A binder for this site on bacterioferritin has to solve a mixed chemical problem. The helices expose greasy isoleucine, leucine and methionine side chains among charged ones, while a neighboring loop offers backbone groups for hydrogen bonding. How can a small protein cover the first without burying the charges or neglecting the loop?

Target sequence: MEKAKIIEALNKDRADELAAIIQYMGHHYMAEGMESPAVIEMFKSTAIDEMKHAEMLAERISYLGGEPTTQPSNIKRGGDLRKMIQDDLGSENAAIAQYKEHIKLCAEEGDPTSRTMLEGILSDEEGHADNWETTLGIKK

Starting minibinder, 76 residues: QFSLMDFAKEFPKVSVAAFKNQPELGYSVEEKVQIFVSFADGLKEEFGSSEEDDEEVEEITEDLEEALEEIEKAQQ

All structures and outcomes here are computed rather than measured, each effect coming from a comparison of predicted interfaces. Every round makes one or two swaps in the current lead, the best binder so far.

## Round 1

Problem: Suppose we introduce p.Asp6Leu and p.Ile35Met. What happens to binding?

Solution: Predicted binding increases, and both swaps carry forward. In the binder's first helix, Asp6 only grazes target Glu55, whereas Leu6 packs against it, plausibly relieving repulsion between two acids. In the second helix, Met35 keeps the contact Ile35 makes with target Tyr29 but loses target Gly26. The two swaps share the credit.

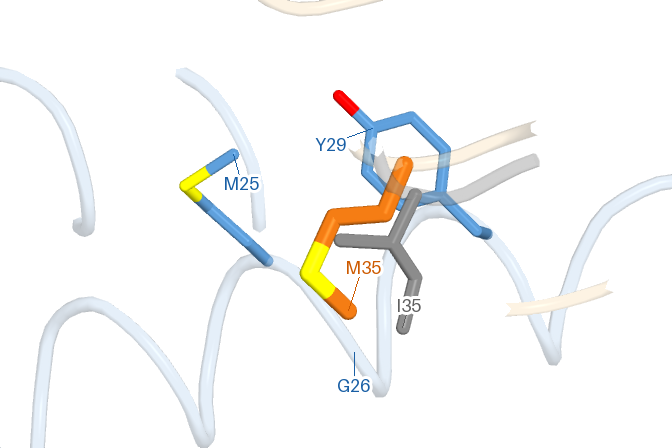
The p.Ile35Met swap beside target Met25, Gly26 and Tyr29, with the old side chain gray, the new one orange and target residues blue. Throughout, dashed lines are the polar contacts of just the one model drawn; some don't hold up in repeat predictions, and the text doesn't count them.

## Round 2

Problem: Were the binder to carry p.Ser15Ala and p.Leu43Ala, how would it fare?

Solution: It is predicted to beat the current lead, so both swaps stay. Binder Ala15, like the serine, brushes target Ile22. Leu43 has no lasting contact, while Ala43 just reaches target Ile48 and Met51. Nearby, binder Phe39 gains target Ala47 and Ile48, and binder Glu46 forms a salt bridge with target Lys52, although binder Glu31 loses its bridge to target Arg77. Perhaps the second helix settles differently.

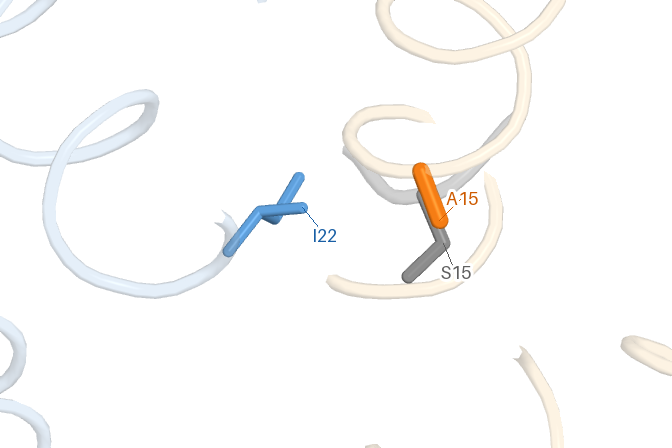
The p.Ser15Ala swap beside target Ile22.

## Round 3

Problem: Are p.Glu10Tyr and p.Glu31Phe together a help, a hindrance or neither?

Solution: A large hindrance, by prediction. Binder Tyr10 packs on target Glu55 and removes a like-charge pairing, but gives up the glutamate's salt bridge to target Arg14 and contact with target Thr70. Binder Phe31 extends from target Tyr29 to Gly26 and Met30, while binder Tyr27 loses target Gly26. The lost bridge or competition between rings could be responsible.

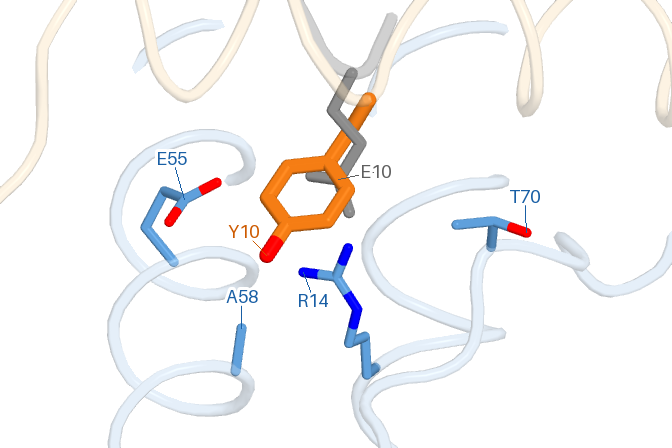
The p.Glu10Tyr swap among target Arg14, Glu55, Ala58 and Thr70.

## Round 4

Problem: Where does the variant with p.Phe2Ala and p.Phe47Met land relative to the current lead?

Solution: Far below it in the modelling. Phe2, in the binder's opening loop, only skims target Glu55, but Phe47, in the second helix, lies against target Ile48, Met51 and Lys52. Neither replacement holds a contact, and binder Phe19 and Phe39 also lose packing. Removing the Phe47 ring looks the likelier cause, though this pair cannot establish that.

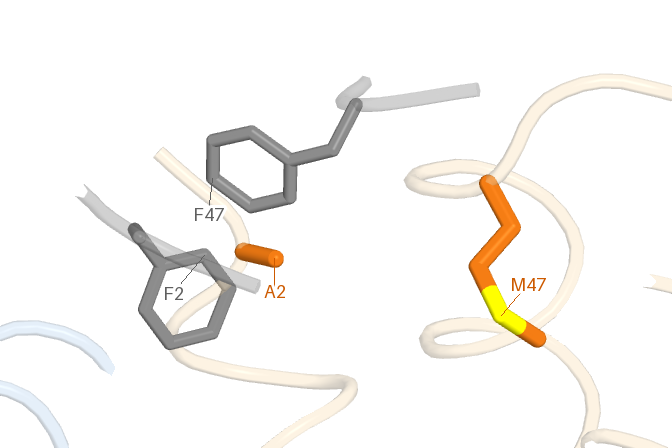
The p.Phe2Ala and p.Phe47Met swaps, with the old binder overlaid on the new pose and no target residue near enough to draw.

## Round 5

Problem: Does p.Ser38Ala make this a better or a worse binder?

Solution: A much worse one, the model predicts. Ser38, in the binder's second helix, lightly touches target Met25, His28 and Lys44; alanine keeps no stable contact. The hydroxyl may suit this partly polar spot, but such faint contacts do not explain so large a fall.

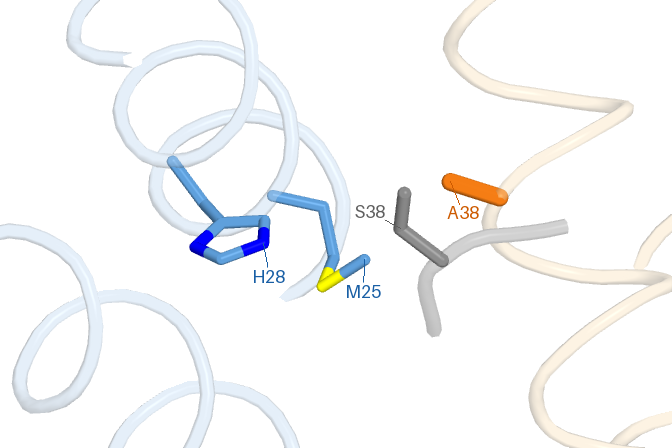
The p.Ser38Ala swap near target Met25 and His28.

## Round 6

Problem: What is the net effect of p.Phe47Ile on binding?

Solution: A large predicted loss. Binder Ile47 retains none of the ring's packing on target Ile48, Met51 and Lys52, and binder Phe11 and Phe19 slip off target Ile22. With methionine also failing to make contact here, greasiness alone seems insufficient; the reach and flat face of phenylalanine probably matter.

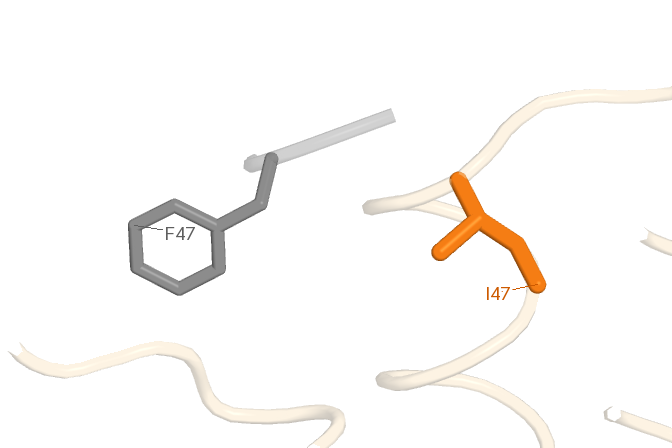
The p.Phe47Ile swap, with the old binder overlaid on the new pose and no target residue near enough to draw.

## Round 7

Problem: If we introduce p.Phe19Val and p.Leu25Ile, what happens to binding?

Solution: Computed binding drops sharply. In the loop between the binder's helices, Ile25 preserves the leucine's packing on target Ile75 and backbone hydrogen bond to target Arg77. Binder Val19, however, loses the contact Phe19 makes with target Ile22. That points toward the shortened side chain, without isolating it.

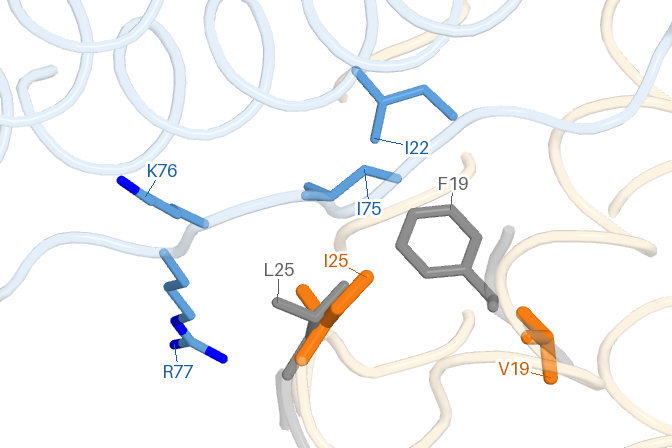
The p.Leu25Ile and p.Phe19Val swaps with target Ile22, Ile75, Lys76 and Arg77.

## Round 8

Problem: How would a binder carrying p.Ser38Gly and p.Ala43Val fare against the current lead?

Solution: Far worse, according to the prediction. Binder Gly38 trades the serine's light contacts for a glancing one with target Tyr29, and binder Val43 loses the alanine's touch on target Ile48 and Met51. Glycine and valine both favor helices less than the residues they replace, so either might unsettle the second helix.

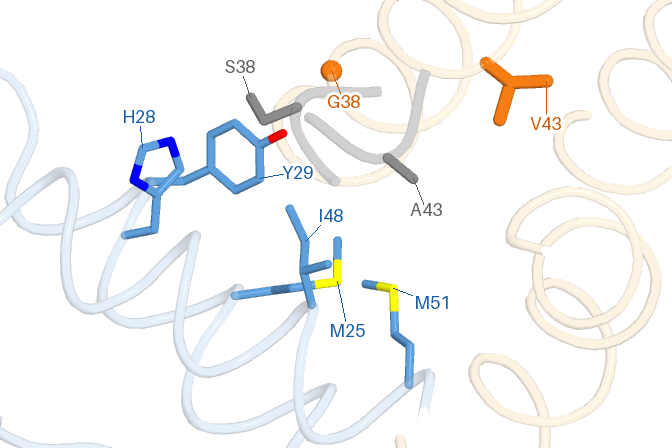
The p.Ser38Gly and p.Ala43Val swaps with target Met25, His28, Tyr29, Ile48 and Met51.

## Round 9

Problem: What is your verdict on p.Phe2Ile with p.Leu25Arg: help, hindrance or neither?

Solution: A severe predicted hindrance. Binder Ile2 packs on target Lys52, where Phe2 merely skims target Glu55. Binder Arg25 surrenders the packing on target Ile75, and the backbone hydrogen bonds from binder positions 25 and 26 to target Arg77 both disappear. Putting a positive charge beside that arginine plausibly dislodges the loop.

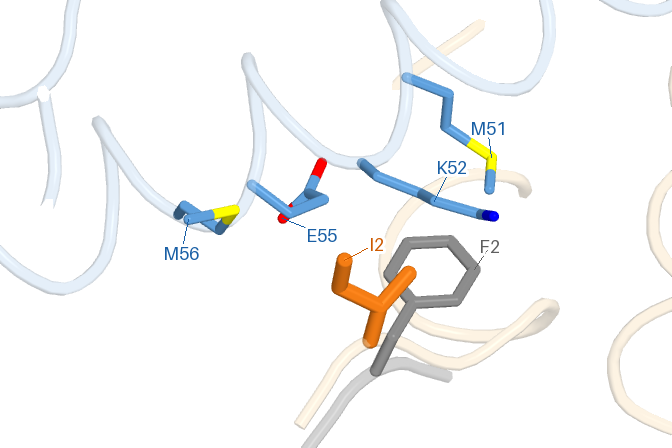
The p.Phe2Ile swap near target Met51, Lys52, Glu55 and Met56.

## Round 10

Problem: Where do p.Glu31Pro and p.Ser38Ala place the binder relative to the current lead?

Solution: Far beneath it in predicted binding. The model cannot place this variant reliably, so we cannot say what replaces binder Glu31's packing on target Tyr29 or binder Ser38's light contacts. Proline may distort the second helix, but p.Ser38Ala is already costly alone.

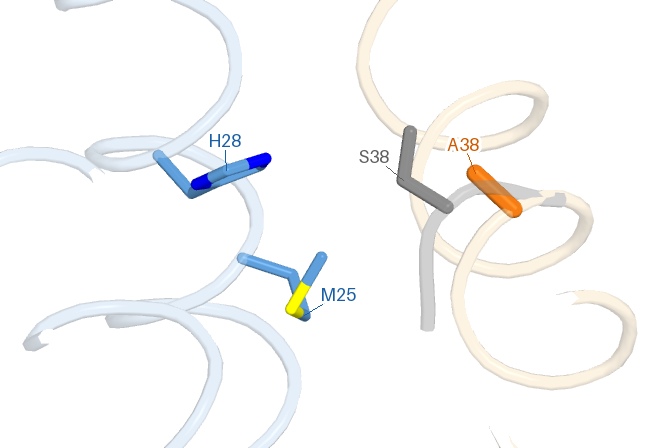
The p.Ser38Ala swap near target Met25 and His28, with the variant overlaid on the earlier design's pose.

## Round 11

Problem: Would you judge the binder better or worse with p.Tyr27Val?

Solution: Much worse, as modelled. Tyr27, in the binder's connecting loop, spans target Gly26, Met30 and Arg77; valine reaches only the arginine. Binder Gly26 also loses its backbone hydrogen bond to that residue. The broad ring seems to tie the target's helix and loop to the binder at once.

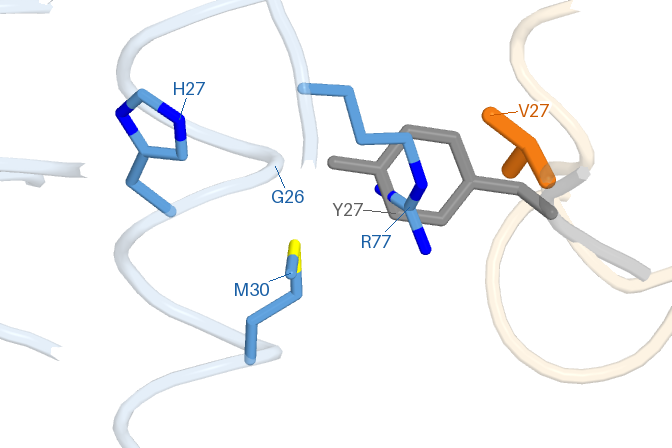
The p.Tyr27Val swap among target Gly26, His27, Met30 and Arg77.

## Round 12

Problem: What net change in binding follows p.Val14Asp?

Solution: A steep predicted loss. Val14, in the binder's first helix, nestles against target Leu18, Thr70 and Pro72. Aspartate keeps the leucine contact and gains a salt bridge to target Arg14, but loses the other two. The bridge probably cannot repay the cost of stripping water from a charge in this largely nonpolar spot.

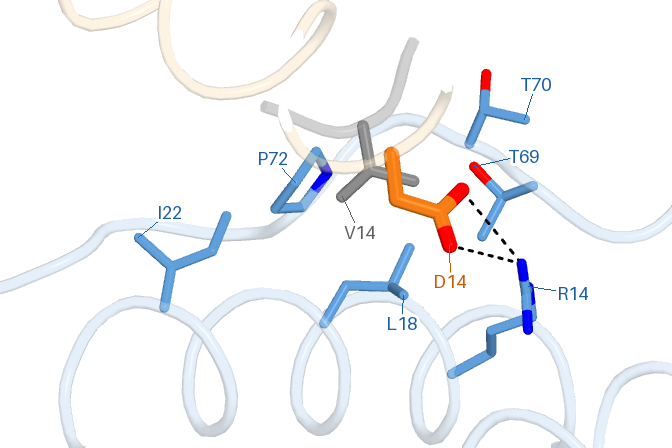
The p.Val14Asp swap among target Arg14, Leu18, Ile22, Thr70 and Pro72.

## Round 13

Problem: Say we introduce p.Ala18Ser and p.Tyr27Asp. How does binding respond?

Solution: Predicted binding falls heavily, with no trustworthy arrangement of the complex. In the current lead, binder Ala18 brushes target Ile22, Pro72 and Ile75, and binder Tyr27 covers target Gly26, Met30 and Arg77. Both swaps make packing positions more polar, and round 11 suggests that losing the ring could suffice.

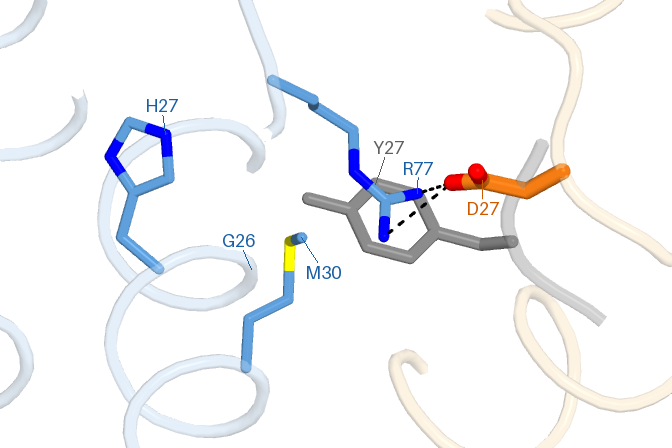
The p.Tyr27Asp swap with target Gly26, His27, Met30 and Arg77.

## Round 14

Problem: Were the binder given p.Glu31Asp and p.Ser38Ala, how would it compare?

Solution: It is expected to do far worse. The shorter binder Asp31 only grazes target Tyr29, Met30 and Arg77, where glutamate packs on the tyrosine. Binder Ala38 now meets that tyrosine instead of the serine's partners, and the binder's loop loses both backbone hydrogen bonds to target Arg77. Since p.Ser38Ala hurts alone, the aspartate's share is unknown.

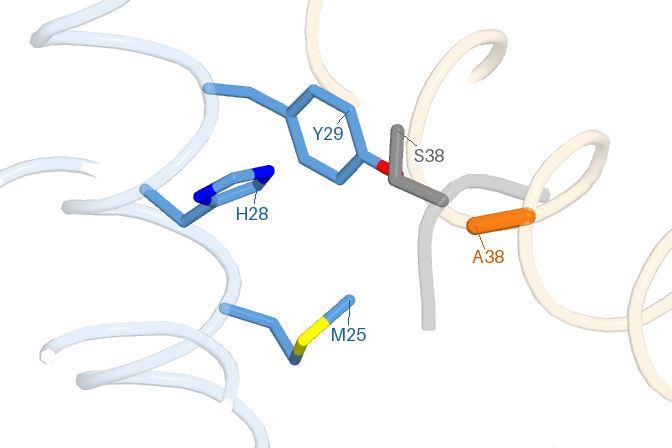
The p.Ser38Ala swap with target Met25, His28 and Tyr29.

## Round 15

Problem: Is p.Lys20Ala a help, a hindrance or neither?

Solution: A predicted help, and this variant becomes the current lead. Neither lysine nor alanine at this position in the binder's first helix holds any target contact, so contacts offer no explanation. Alanine favors helices and may steady the binder's own shape.

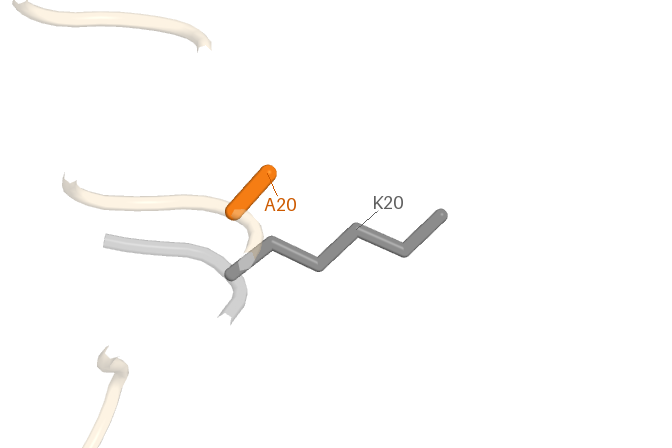
The p.Lys20Ala swap, with no target residue near enough to draw.

## Round 16

Problem: Where does the variant with p.Ala17Ser and p.Met35Ile rank against the current lead?

Solution: Far below it in predicted binding. Binder Ser17 turns the alanine's light touch on the target loop into a hydrogen bond with target Gln71. Binder Ile35, the starting residue, adds target Tyr29 to the methionine's partners, target Met25 and Gly26. Yet binder Phe2, Phe7 and Phe11 lose target Met56, Lys52 and Met25, respectively. The local gains may come at the expense of overall fit.

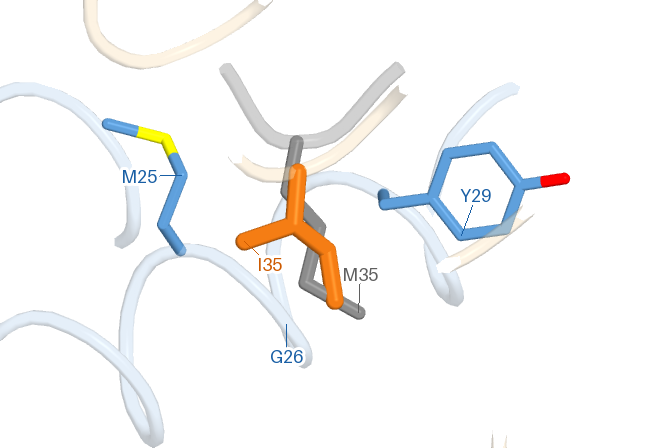
The p.Met35Ile swap beside target Met25, Gly26 and Tyr29.

## Round 17

Problem: Do p.Leu6Phe and p.Gly42Tyr give a better or a worse binder?

Solution: A far worse one, by computation. Binder Phe6 packs on target Glu55 as leucine does. Binder Tyr42 presses on target Lys44 and Ile48, which glycine scarcely touches, while binder Phe7 loses target Ile48 and binder Val14 loses target Ile22. The added bulk may lever the first helix out of place.

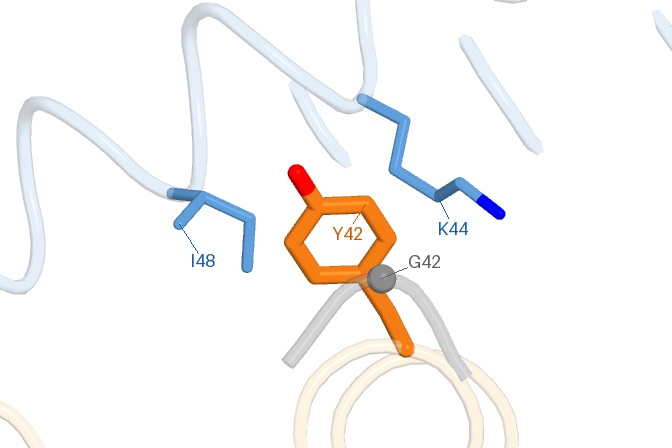
The p.Gly42Tyr swap beside target Lys44 and Ile48.

## Round 18

Problem: What is the net effect of combining p.Ser38Glu and p.Phe39Leu?

Solution: A net loss in predicted binding, milder than the earlier ones. Binder Glu38 replaces the serine's faint contacts with hydrogen bonds to target His28 and, through backbone, Lys44, but sits near the like charge of target Glu32. Binder Leu39 keeps target Met25 and Met51 and gains Ile21, yet loses the ring's contacts with Ala47 and Ile48. Repulsion or altered packing could outweigh the new bonds.

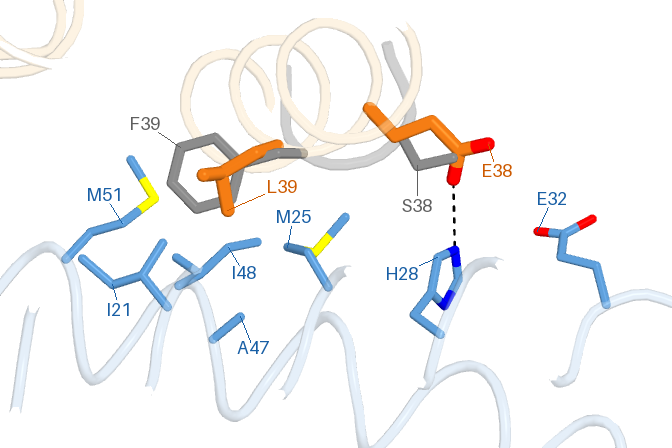
The p.Phe39Leu and p.Ser38Glu swaps among target Ile21, Met25, His28, Glu32, Ala47, Ile48 and Met51.

## Round 19

Problem: Suppose we introduce p.Gln22Ile and p.Glu46Val. What becomes of binding?

Solution: It is predicted to decrease greatly, and the binder's placement becomes uncertain. In the current lead, binder Gln22 hydrogen bonds to the backbone of target Ser73 and Ile75, while binder Glu46 forms a salt bridge with target Lys52. Neither nonpolar replacement can make such bonds, so either may contribute.

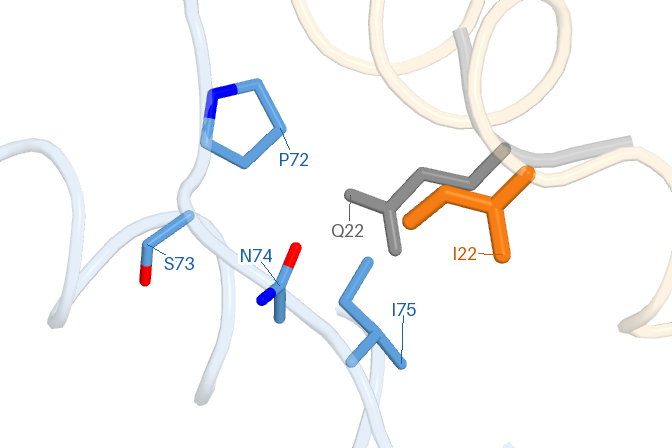
The p.Gln22Ile swap beside target Pro72, Ser73, Asn74 and Ile75.

## What the target asks of a binder

The best design comes from round 15 and carries p.Asp6Leu, p.Ser15Ala, p.Lys20Ala, p.Ile35Met and p.Leu43Ala. Its predicted binding is far better than the start's, with a confidently modelled interface.

Final sequence: QFSLMLFAKEFPKVAVAAFANQPELGYSVEEKVQMFVSFADGAKEEFGSSEEDDEEVEEITEDLEEALEEIEKAQQ

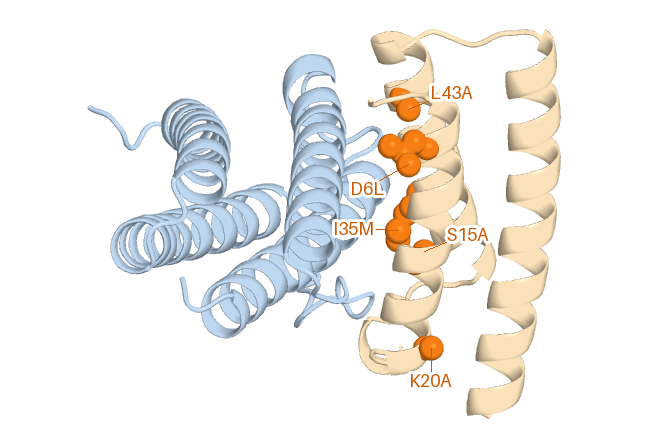
The whole final complex, with the target pale blue, the binder pale orange and side chains that differ from the start as orange spheres.

The predictions favor nonpolar cover for the target's helices. Binder Phe11, Val14 and Phe19 gather around target Ile22, while binder Phe7 and Phe39 cover target Ile48 and Met51, and binder Phe47 rests on target Lys52. Along the target's loop, they favor retaining binder Asn21 and Gln22 for hydrogen bonds, Leu25 and Gly26 for backbone bonds to target Arg77, and Tyr27 for broad packing. Binder Glu46 supplies a complementary charge for target Lys52.

Single swaps give the firmest guidance: keep the binder's rings at 27 and 47, valine at 14 and serine at 38, and prefer alanine to lysine at 20. Paired swaps more tentatively favor leucine at 6, methionine at 35 and alanine at 15 and 43. The predictions discourage shrinking the aromatic anchors, placing charges at nonpolar contacts, adding bulk at 6 and 42 together, and trusting a new bond or contact without checking what the rest of the interface gives up.